Target glyoxalase, from Parachlamydiaceae: MRTYHHLGIPTKEAKEGETYHANLKFSSTPFGANEFRIQWHRFDDDCEFNEIVKTIPHVAFKVDDLEAEIQDKIVVFGPYSPIKGFRAAMIITDDGFPIEFIETDLTDEKLIALEGKEALNINNINIK

Starting antibody Fv: VH: QVQLQESGPGLVKPSETLSLTCTVSGGFEEILFMSWIRQPPGKGLEWIGYISRRGRTSYNPSLKSRVTISVDTSKKQFSLKLSSVTAADTAVYYCARDGGKYIGTGFDIWGQGTMVTVSS VL: QSALTQPASVSGSPGQSITISCTGTSSVNIGNLIVSWYQQHPGKAPKFMIYDVKPPSSGVSNRFSGSKSGNTASLTISGLQAEDEADYYCSSEISSDYSAFGGGTKLTVL

Co-folded model of the target and the binder:
């Protein structure tokens, strides 16, 4: 089952409350900062993410089995795990839109409480 | 208040499987992760692995080939199996909650520990 | 295979302050990680003393504090008391798949 988690929107504008991820050279705002779970991403010029990820908004879904969801998909980011019990990957649809799948043992309340802290394990991410 | 208690045989023969249970009282639903940790006599603490409430596991690479951690939500129990034991597996074994109030390695609740001796 | 290095022992006199270090190896950067500290008296389970830089909410004296600089975390015990004599362990989740303990430090109160 796929359940809405957040909408991620690329921006050039620095946003209040953003956290910088130095290893990946981009910033994010908390997804829990508003009722609609809108998350802003701002990328450094030398950020190595796929161009589609850096320019097109993505919808993120919680899923029960990350490997099953991505098996027949074009994966452009991840799988990655920033903290224990949270894994995610980004795919590109046939129509060229980025989708993120999140498999997590953490509740939304716990994830919101963790926002604003550095990710623990971002360094193990494969960028395709 | 969550409380943890380890149980199982205190003596295991070499080459057999060590099998332990961690019983949870007072709030099983408040446990996101349960770790098993051991301590050989006179030695330091060694993390064995964890299991999430949903059954996802991760194990210490040095033990991974011999370890299975499982959860039985109906019995409110976590289990550890360590196969092919030797004298080097003699230790006090603990279960410990991680992911309660404290993220990362915040093992805030520990069982009392149970001694397992591997001897012929 | 200790990913976290601690001194084997430290000592101090009652009333003094002492510091116990915990350093990541060259392949392990703990500077951006939460480091926790545990006290263990003989025959007892470890007790959770420090989450990152401060005691957890109850049961731990404010004489215990944590700090971090570069790749080293430190536990400081001020106003040393005889009851502080114990083994101390640092711990960190060094990847999403692996938690590590330091080798432990025996604190002796002279």
């Amino acid at each position: 089952m796929r359940t809405y988690h957040h909408l991620g929107i690329p921006t050039k504008e620095a946003k209040e409350g953003e956290t910088y991820h130095a290893n990946l050279k981009f910033s994010s705002t908390p997804f829990g900062a508003n009722e609609f779970r809108i998350q802003w991403h701002r990328f450094d010029d030398d950020c190595e993410f796929n161009e589609i990820v850096k320019t097109i908004p993505h919808v993120a879904f919680k899923v029960d089995d990350l490997e099953a969801e991505i098996q027949d998909k074009i994966v452009v980011f991840g799988p990655y795990s920033p903290i224990k019990g949270f894994r995610a990957a980004m795919i590109i649809t046939d129509d060229g839109f980025p989708i993120e799948f999140i498999e997590t043992d953490l509740t939304d309340e716990k994830l919101i409480a963790l926002e604003g802290k550095e990710a623990l394990n971002i360094n193990n991410i494969n960028i395709k | 208040q969550v409380q943890l208690q380890e149980s199982g045989p205190g003596l295991v023969k070499p080459s057999e499987t060590l099998s332990l249970t961690c019983t949870v009282s007072g709030g099983f639903e408040e446990i996101l992760f349960m770790s098993w940790i051991r301590q050989p006599p006179g030695k330091g603490l060694e993390w064995i692995g964890y299991i999430s409430r949903r059954g996802r596991t991760s194990y210490n690479p040095s033990l991974k080939s011999r370890v299975t951690i499982s959860v039985d939500t109906s019995k409110k129990q976590f289990s550890l199996k360590l196969s092919s034991v030797t004298a080097a597996d003699t230790a006090v074994y603990y279960c410990a909650r991680d992911g309660g109030k404290y993220i990362g390695t915040g093992f805030d609740i520990w069982g009392q520990g149970t001694m397992v001796t591997v001897s012929s | 295979q200790s990913a976290l290095t601690q001194p084997a022992s430290v000592s101090g006199s009652p009333g003094q302050s002492i510091t116990i270090s915990c350093t990541g190896t060259s392949s392990v950067n703990i500077g951006n990680l939460i480091v926790s500290w545990y006290q263990q008296h003989p025959g007892k389970a470890p007790k959770f003393m420090i989450y990152d830089v401060k005691p957890p909410s109850s049961g731990v004296s404010n004489r215990f504090s944590g700090s971090k600089s570069g790749n080293t975390a430190s536990l400081t015990i001020s106003g040393l008391q005889a009851e502080d004599e114990a083994d101390y362990y640092c711990s960190s989740e060094i990847s999403s798949d692996y938690s590590a303990f330091g080798g432990g430090t025996k604190l002796t109160v002279l």

Numbering is sequential along each chain. The site was largely loop and rich in charge. Target Lys84 lay against heavy-chain Phe33 and Tyr50 and paired with heavy-chain Asp98. Heavy-chain Arg54 and Arg56 faced an acidic target patch including Asp64, Glu103 and Asp105, while CDR-H3 met the target's helical residues Lys110 and Leu114. All structures and binding effects here were computed, and none was measured.

## Mutant 1

Computed against the starting design, heavy-chain Ser52Asp and Lys101Asp with light-chain Asn32Arg and Ser96Ala were positive for binding. Light-chain Arg32 made a backbone hydrogen bond with target Ala119, and replacing heavy-chain Lys101 may have eased repulsion from target Lys110. Elsewhere, heavy-chain Arg56 gained a salt bridge to target Glu67. The serines' hydrogen bonds to target Asp105 and Ser81 were lost. No edit could be credited alone, and all four went into the reference, the best design so far.

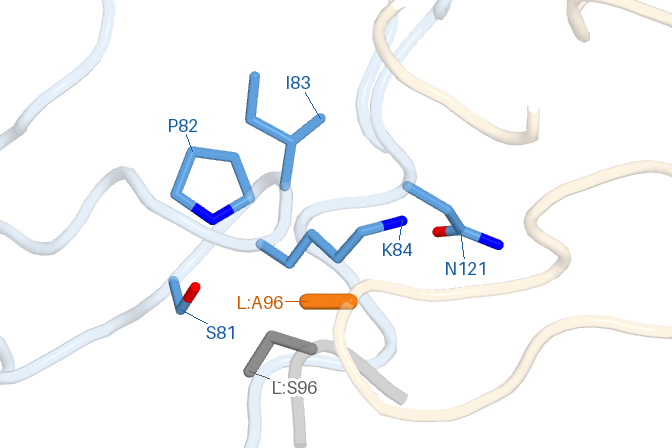
Light-chain Ser96Ala beside target Ser81, Ile83 and Lys84, with the old side chain gray, the new orange and the target blue. These views use one predicted model apiece and draw its polar contacts as dashes; the text follows the consensus of the predictions, so the two can differ.

## Mutant 2

The variant with heavy-chain Phe33Leu, Tyr50Gln and Asp98Asn and light-chain Asp52Tyr was predicted to bind far worse than the reference. It could not be placed reliably on the target. The edits stripped two aromatic rings and a countercharge from around target Lys84, and removed the salt-bridge partner of target Lys117. Any of these losses could have contributed.

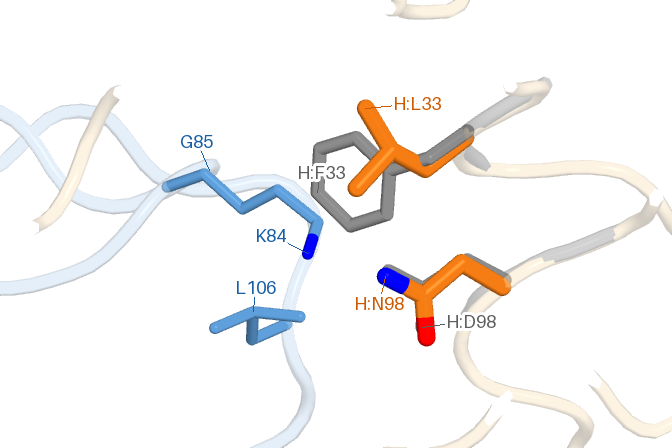
Heavy-chain Phe33Leu and Asp98Asn overlaid on the reference pose, by target Lys84, Gly85 and Leu106.

## Mutant 3

Following heavy-chain Ile103Leu, the antibody was expected to bind about as strongly as before. Isoleucine had rested against target Lys110 and Leu114, whereas leucine met Leu106 and Leu114, apparently an even hydrophobic trade. The reference kept isoleucine.

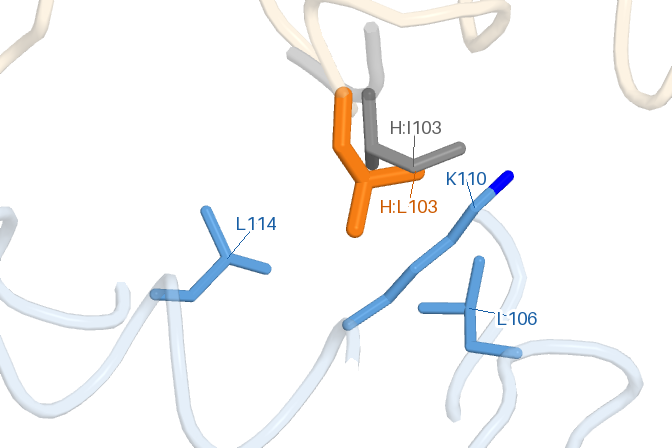
Heavy-chain Ile103Leu with target Leu106, Lys110 and Leu114.

## Mutant 4

When light-chain Ile34Asn was introduced into the reference, predicted binding declined. Isoleucine had lain against target Lys117, and the mutant gave no dependable binding geometry. A lysine's long hydrocarbon stem probably suited the nonpolar neighbour better than an amide.

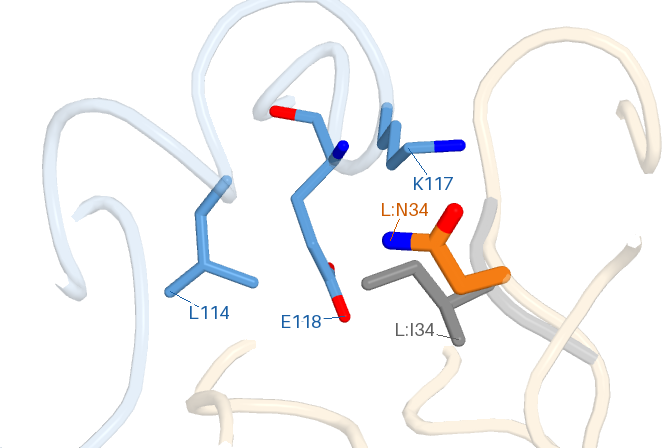
Light-chain Ile34Asn overlaid on the reference pose, near target Leu114, Lys117 and Glu118.

## Mutant 5

Computed against the reference, heavy-chain Leu32Trp, Arg54Ala and Gly99Lys were negative for binding. Arg54 had formed salt bridges with target Glu103 and Asp105, which alanine cannot supply. The Gly99 backbone had bonded to target Lys110, while Leu32 only grazed the surface. The new pose was uncertain, and the effects of lost charge pairing and added bulk could not be separated.

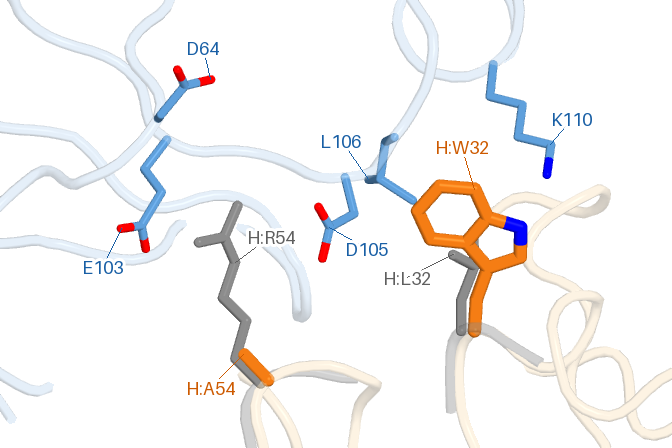
Heavy-chain Leu32Trp and Arg54Ala overlaid on the reference pose, with target Asp64, Glu103, Asp105 and Lys110.

## Mutant 6

The light-chain Asp97Glu variant bound about as well as the reference, by prediction. Aspartate had made no persistent contact, and the longer glutamate just reached target Ser81 and Asn124, seemingly too lightly to matter. The edit was not kept.

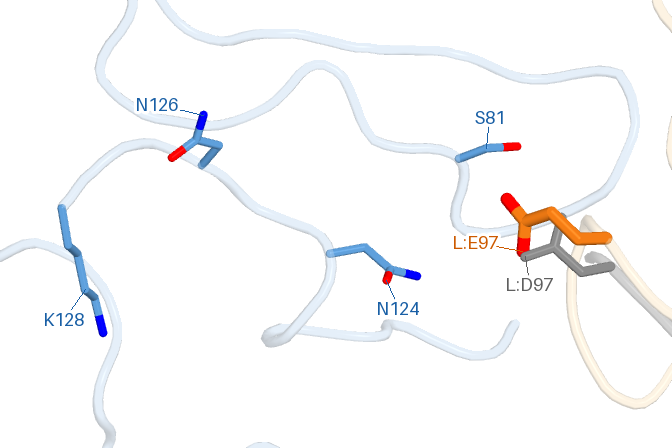
Light-chain Asp97Glu near target Ser81 and Asn124.

## Mutant 7

Following heavy-chain Gly100Leu, the antibody was predicted to bind more weakly. The glycine's backbone hydrogen bond to target Lys110 gave way to a glancing contact. A side chain here may have disfavored the loop shape that presented the backbone to the lysine.

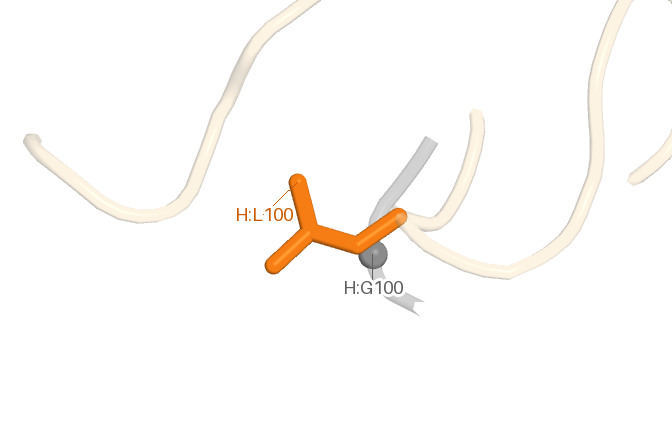
Heavy-chain Gly100Leu, with no target residue close enough to draw.

## Mutant 8

When heavy-chain Thr105Tyr was introduced, modelled binding improved. Threonine had scarcely reached target Lys84. Tyrosine hydrogen-bonded to that residue's backbone and packed against both it and target Leu114. A long ring with a polar tip seemed to suit this gap, even though heavy-chain Ile103 lost its packing and light-chain Glu93 lost its own bond to the same backbone. This mutant became the reference.

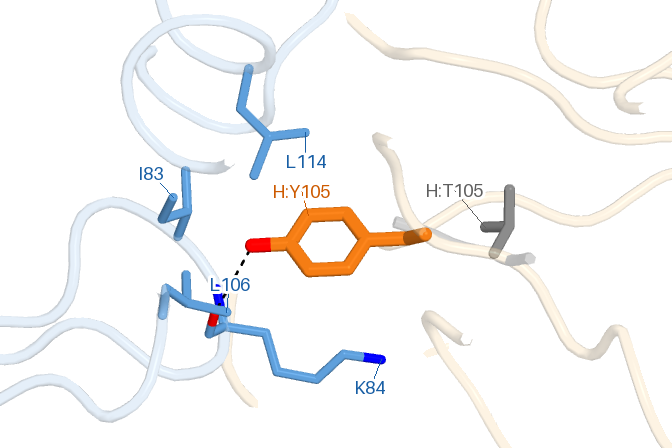
Heavy-chain Thr105Tyr among target Ile83, Lys84, Leu106 and Leu114.

## Mutant 9

Computed against the new reference, heavy-chain Gly104Val with light-chain Asp52Ser and Ala96Val was flat for binding. Heavy-chain Val104 exchanged a backbone hydrogen bond to target Lys110 for packing against Lys110 and Leu114. Light-chain Val96 kept alanine's contacts with target Ser81 and Ile83 and added Lys84, while light-chain position 52 made no lasting contact in either model. The extra packing brought no net gain, and the reference stood.

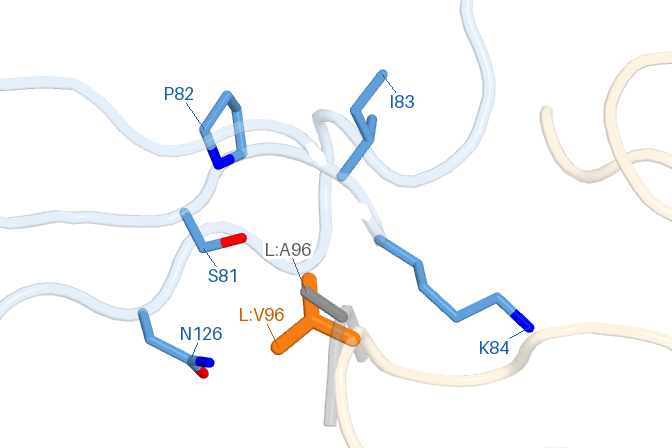
Light-chain Ala96Val beside target Ser81, Ile83 and Lys84.

## Mutant 10

The variant with heavy-chain Leu32Phe and light-chain Arg32Lys and Tyr51Val was predicted to bind far worse. Phenylalanine sat more closely than leucine against target Asp105, Leu106 and Lys110. Light-chain position 32 remained a marginal contact, and light-chain Val51 lost tyrosine's faint touch on target Leu114. The damage may have been indirect: heavy-chain Tyr105 lost its hydrogen bond to target Lys84, and heavy-chain Arg56 its salt bridge to target Glu67.

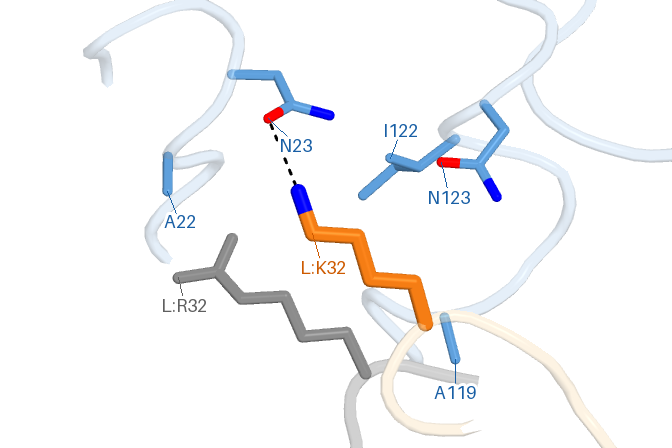
Light-chain Arg32Lys near target Asn23, Ala119, Ile122 and Asn123.

## Mutant 11

Following heavy-chain Gly99Arg, the antibody was expected to bind more weakly. The backbone hydrogen bond to target Lys110 disappeared, and arginine found no stable partner. As with the lysine in mutant 5, a long positive side chain may have disturbed the loop or been repelled by the target's charge.

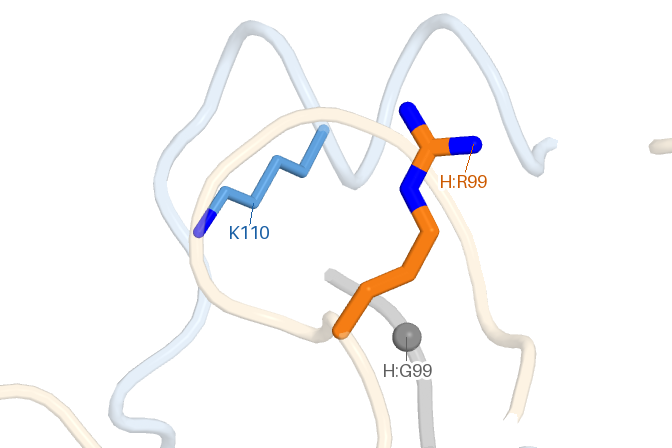
Heavy-chain Gly99Arg with target Lys110.

## Mutant 12

When light-chain Ser95Gln was introduced, predicted binding declined. Serine had only brushed target Asn121, and glutamine held no contact. Heavy-chain Arg56 lost its bridge to target Glu67, but that also happened without penalty in mutant 3, so the contacts left this result unexplained.

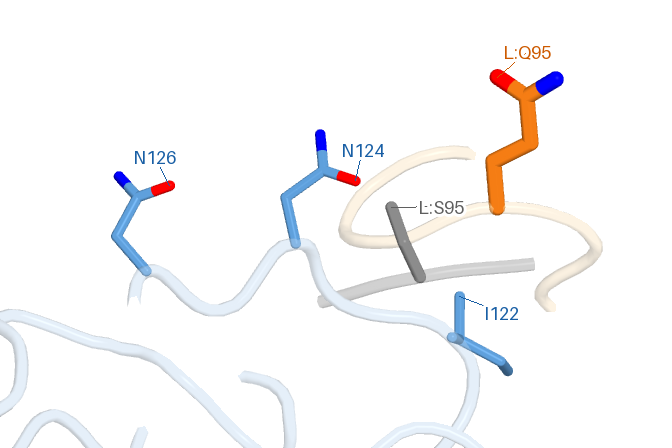
Light-chain Ser95Gln near target Ile122, Asn124 and Asn126.

## Mutant 13

Computed against the reference, light-chain Ala96Gly was strongly negative for binding. Alanine had nestled against target Ser81 and Ile83, and without its methyl group no trustworthy complex emerged. Since serine and valine had both been accommodated, the likely problem was having no side chain, which would remove packing and loosen CDR-L3.

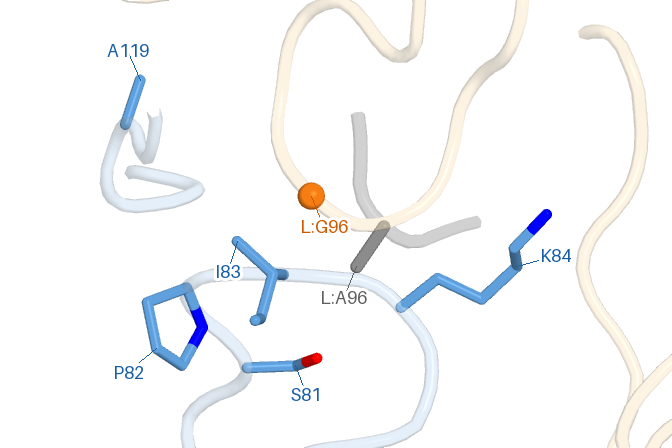
Light-chain Ala96Gly overlaid on the reference pose, by target Ser81, Ile83 and Lys84.

## Mutant 14

The light-chain Leu33Phe variant bound far worse, according to the prediction. Locally, a slight contact merely moved from target Ala119 to Glu118. Farther away, heavy-chain Gly100 and Tyr105 lost their hydrogen bonds to target Lys110 and Lys84, and light-chain Lys54 approached the like charge of target Lys117. The larger ring may have shifted how the whole antibody sat.

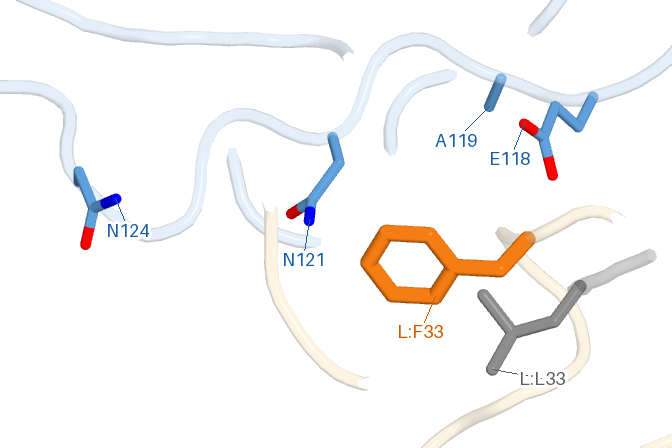
Light-chain Leu33Phe beside target Glu118 and Ala119.

## Mutant 15

Following heavy-chain Arg56Ile, the antibody was predicted to bind much more weakly. Arginine had bridged target Glu67 and Glu103 while lying against target Arg87, and the mutant could not be positioned with confidence. Pairing with the two acids probably outweighed the nearby like charge, and a short hydrophobic side chain could not replace it.

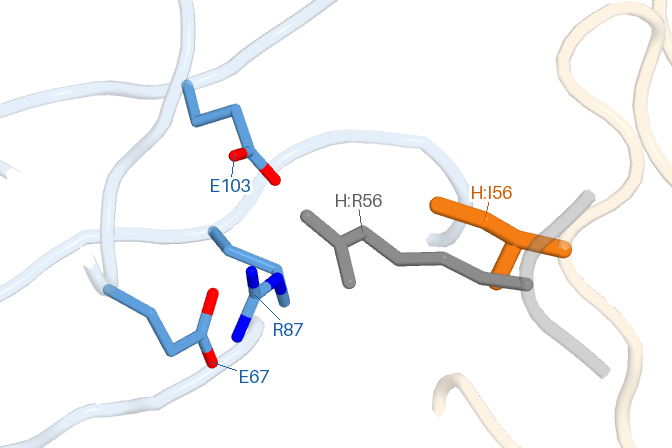
Heavy-chain Arg56Ile overlaid on the reference pose, with target Glu67, Arg87 and Glu103.

## Mutant 16

When heavy-chain Tyr102Gln and Gly104Pro and light-chain Gly31Asp were introduced, computed binding improved. Proline replaced glycine's backbone hydrogen bond with packing against target Lys110 and Leu114. Heavy-chain position 102 still only skimmed target Lys110. Light-chain Asp31 made no steady contact, though its neighbour Arg32 gained a hydrogen bond to the backbone of target Tyr20. Valine had packed against the same residues as proline in mutant 9 without net benefit, so proline's rigidity or the companion edits may have mattered. All three were kept.

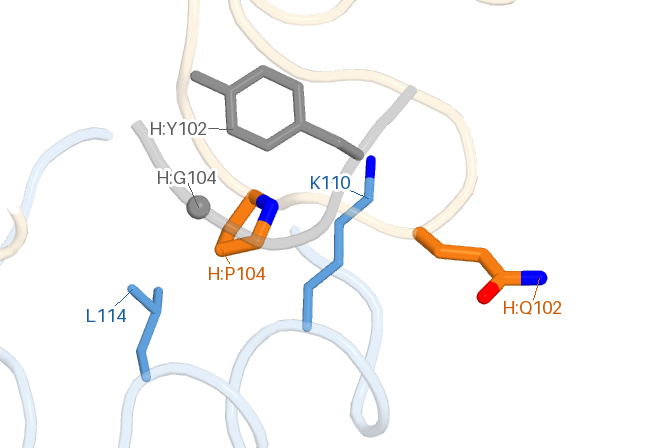
Heavy-chain Gly104Pro and Tyr102Gln with target Lys110 and Leu114.

## The final design

Mutant 16, which also carried the edits of mutants 1 and 8, was the best overall. It was predicted to bind far better than the start, with moderate confidence in its modelled interface.

Final sequence: VH: QVQLQESGPGLVKPSETLSLTCTVSGGFEEILFMSWIRQPPGKGLEWIGYIDRRGRTSYNPSLKSRVTISVDTSKKQFSLKLSSVTAADTAVYYCARDGGDQIPYGFDIWGQGTMVTVSS VL: QSALTQPASVSGSPGQSITISCTGTSSVNIDRLIVSWYQQHPGKAPKFMIYDVKPPSSGVSNRFSGSKSGNTASLTISGLQAEDEADYYCSSEISADYSAFGGGTKLTVL

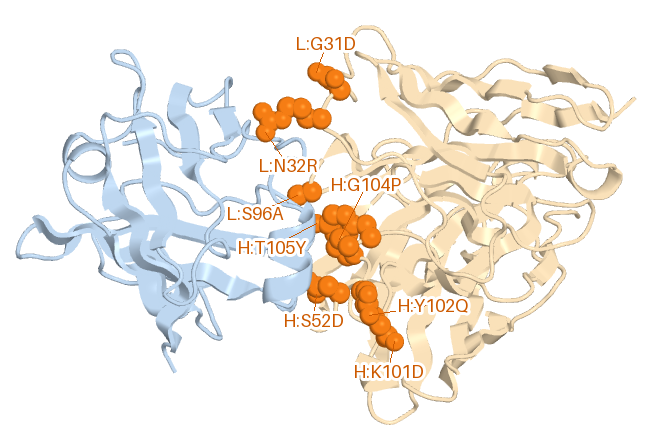
The final complex, with the target pale blue, the antibody pale orange and side chains that differ from the start as orange spheres.

The predictions favored enclosing target Lys84 with aromatic rings at heavy-chain positions 33, 50 and 105 and with two acids, heavy-chain Asp98 and light-chain Glu93. Of these, Tyr105 was the one improvement traced to a single edit. The target's acidic patch suited long positive side chains at heavy-chain positions 54 and 56, with the clearer evidence for Arg56. At target Lys110 and Leu114, the preferred heavy-chain loop kept glycines at 99 and 100 and carried proline at 104. On the light chain, the models favored modest nonpolar residues: Leu33 by target Ala119, Ile34 against target Lys117, and Ala96 against target Ser81 and Ile83.

The predictions argued against putting bulky or positive side chains on those two glycines, removing the partners of the target's charges, placing a ring at light-chain 33 or an amide at light-chain 34 or 95, and trimming light-chain 96 to glycine.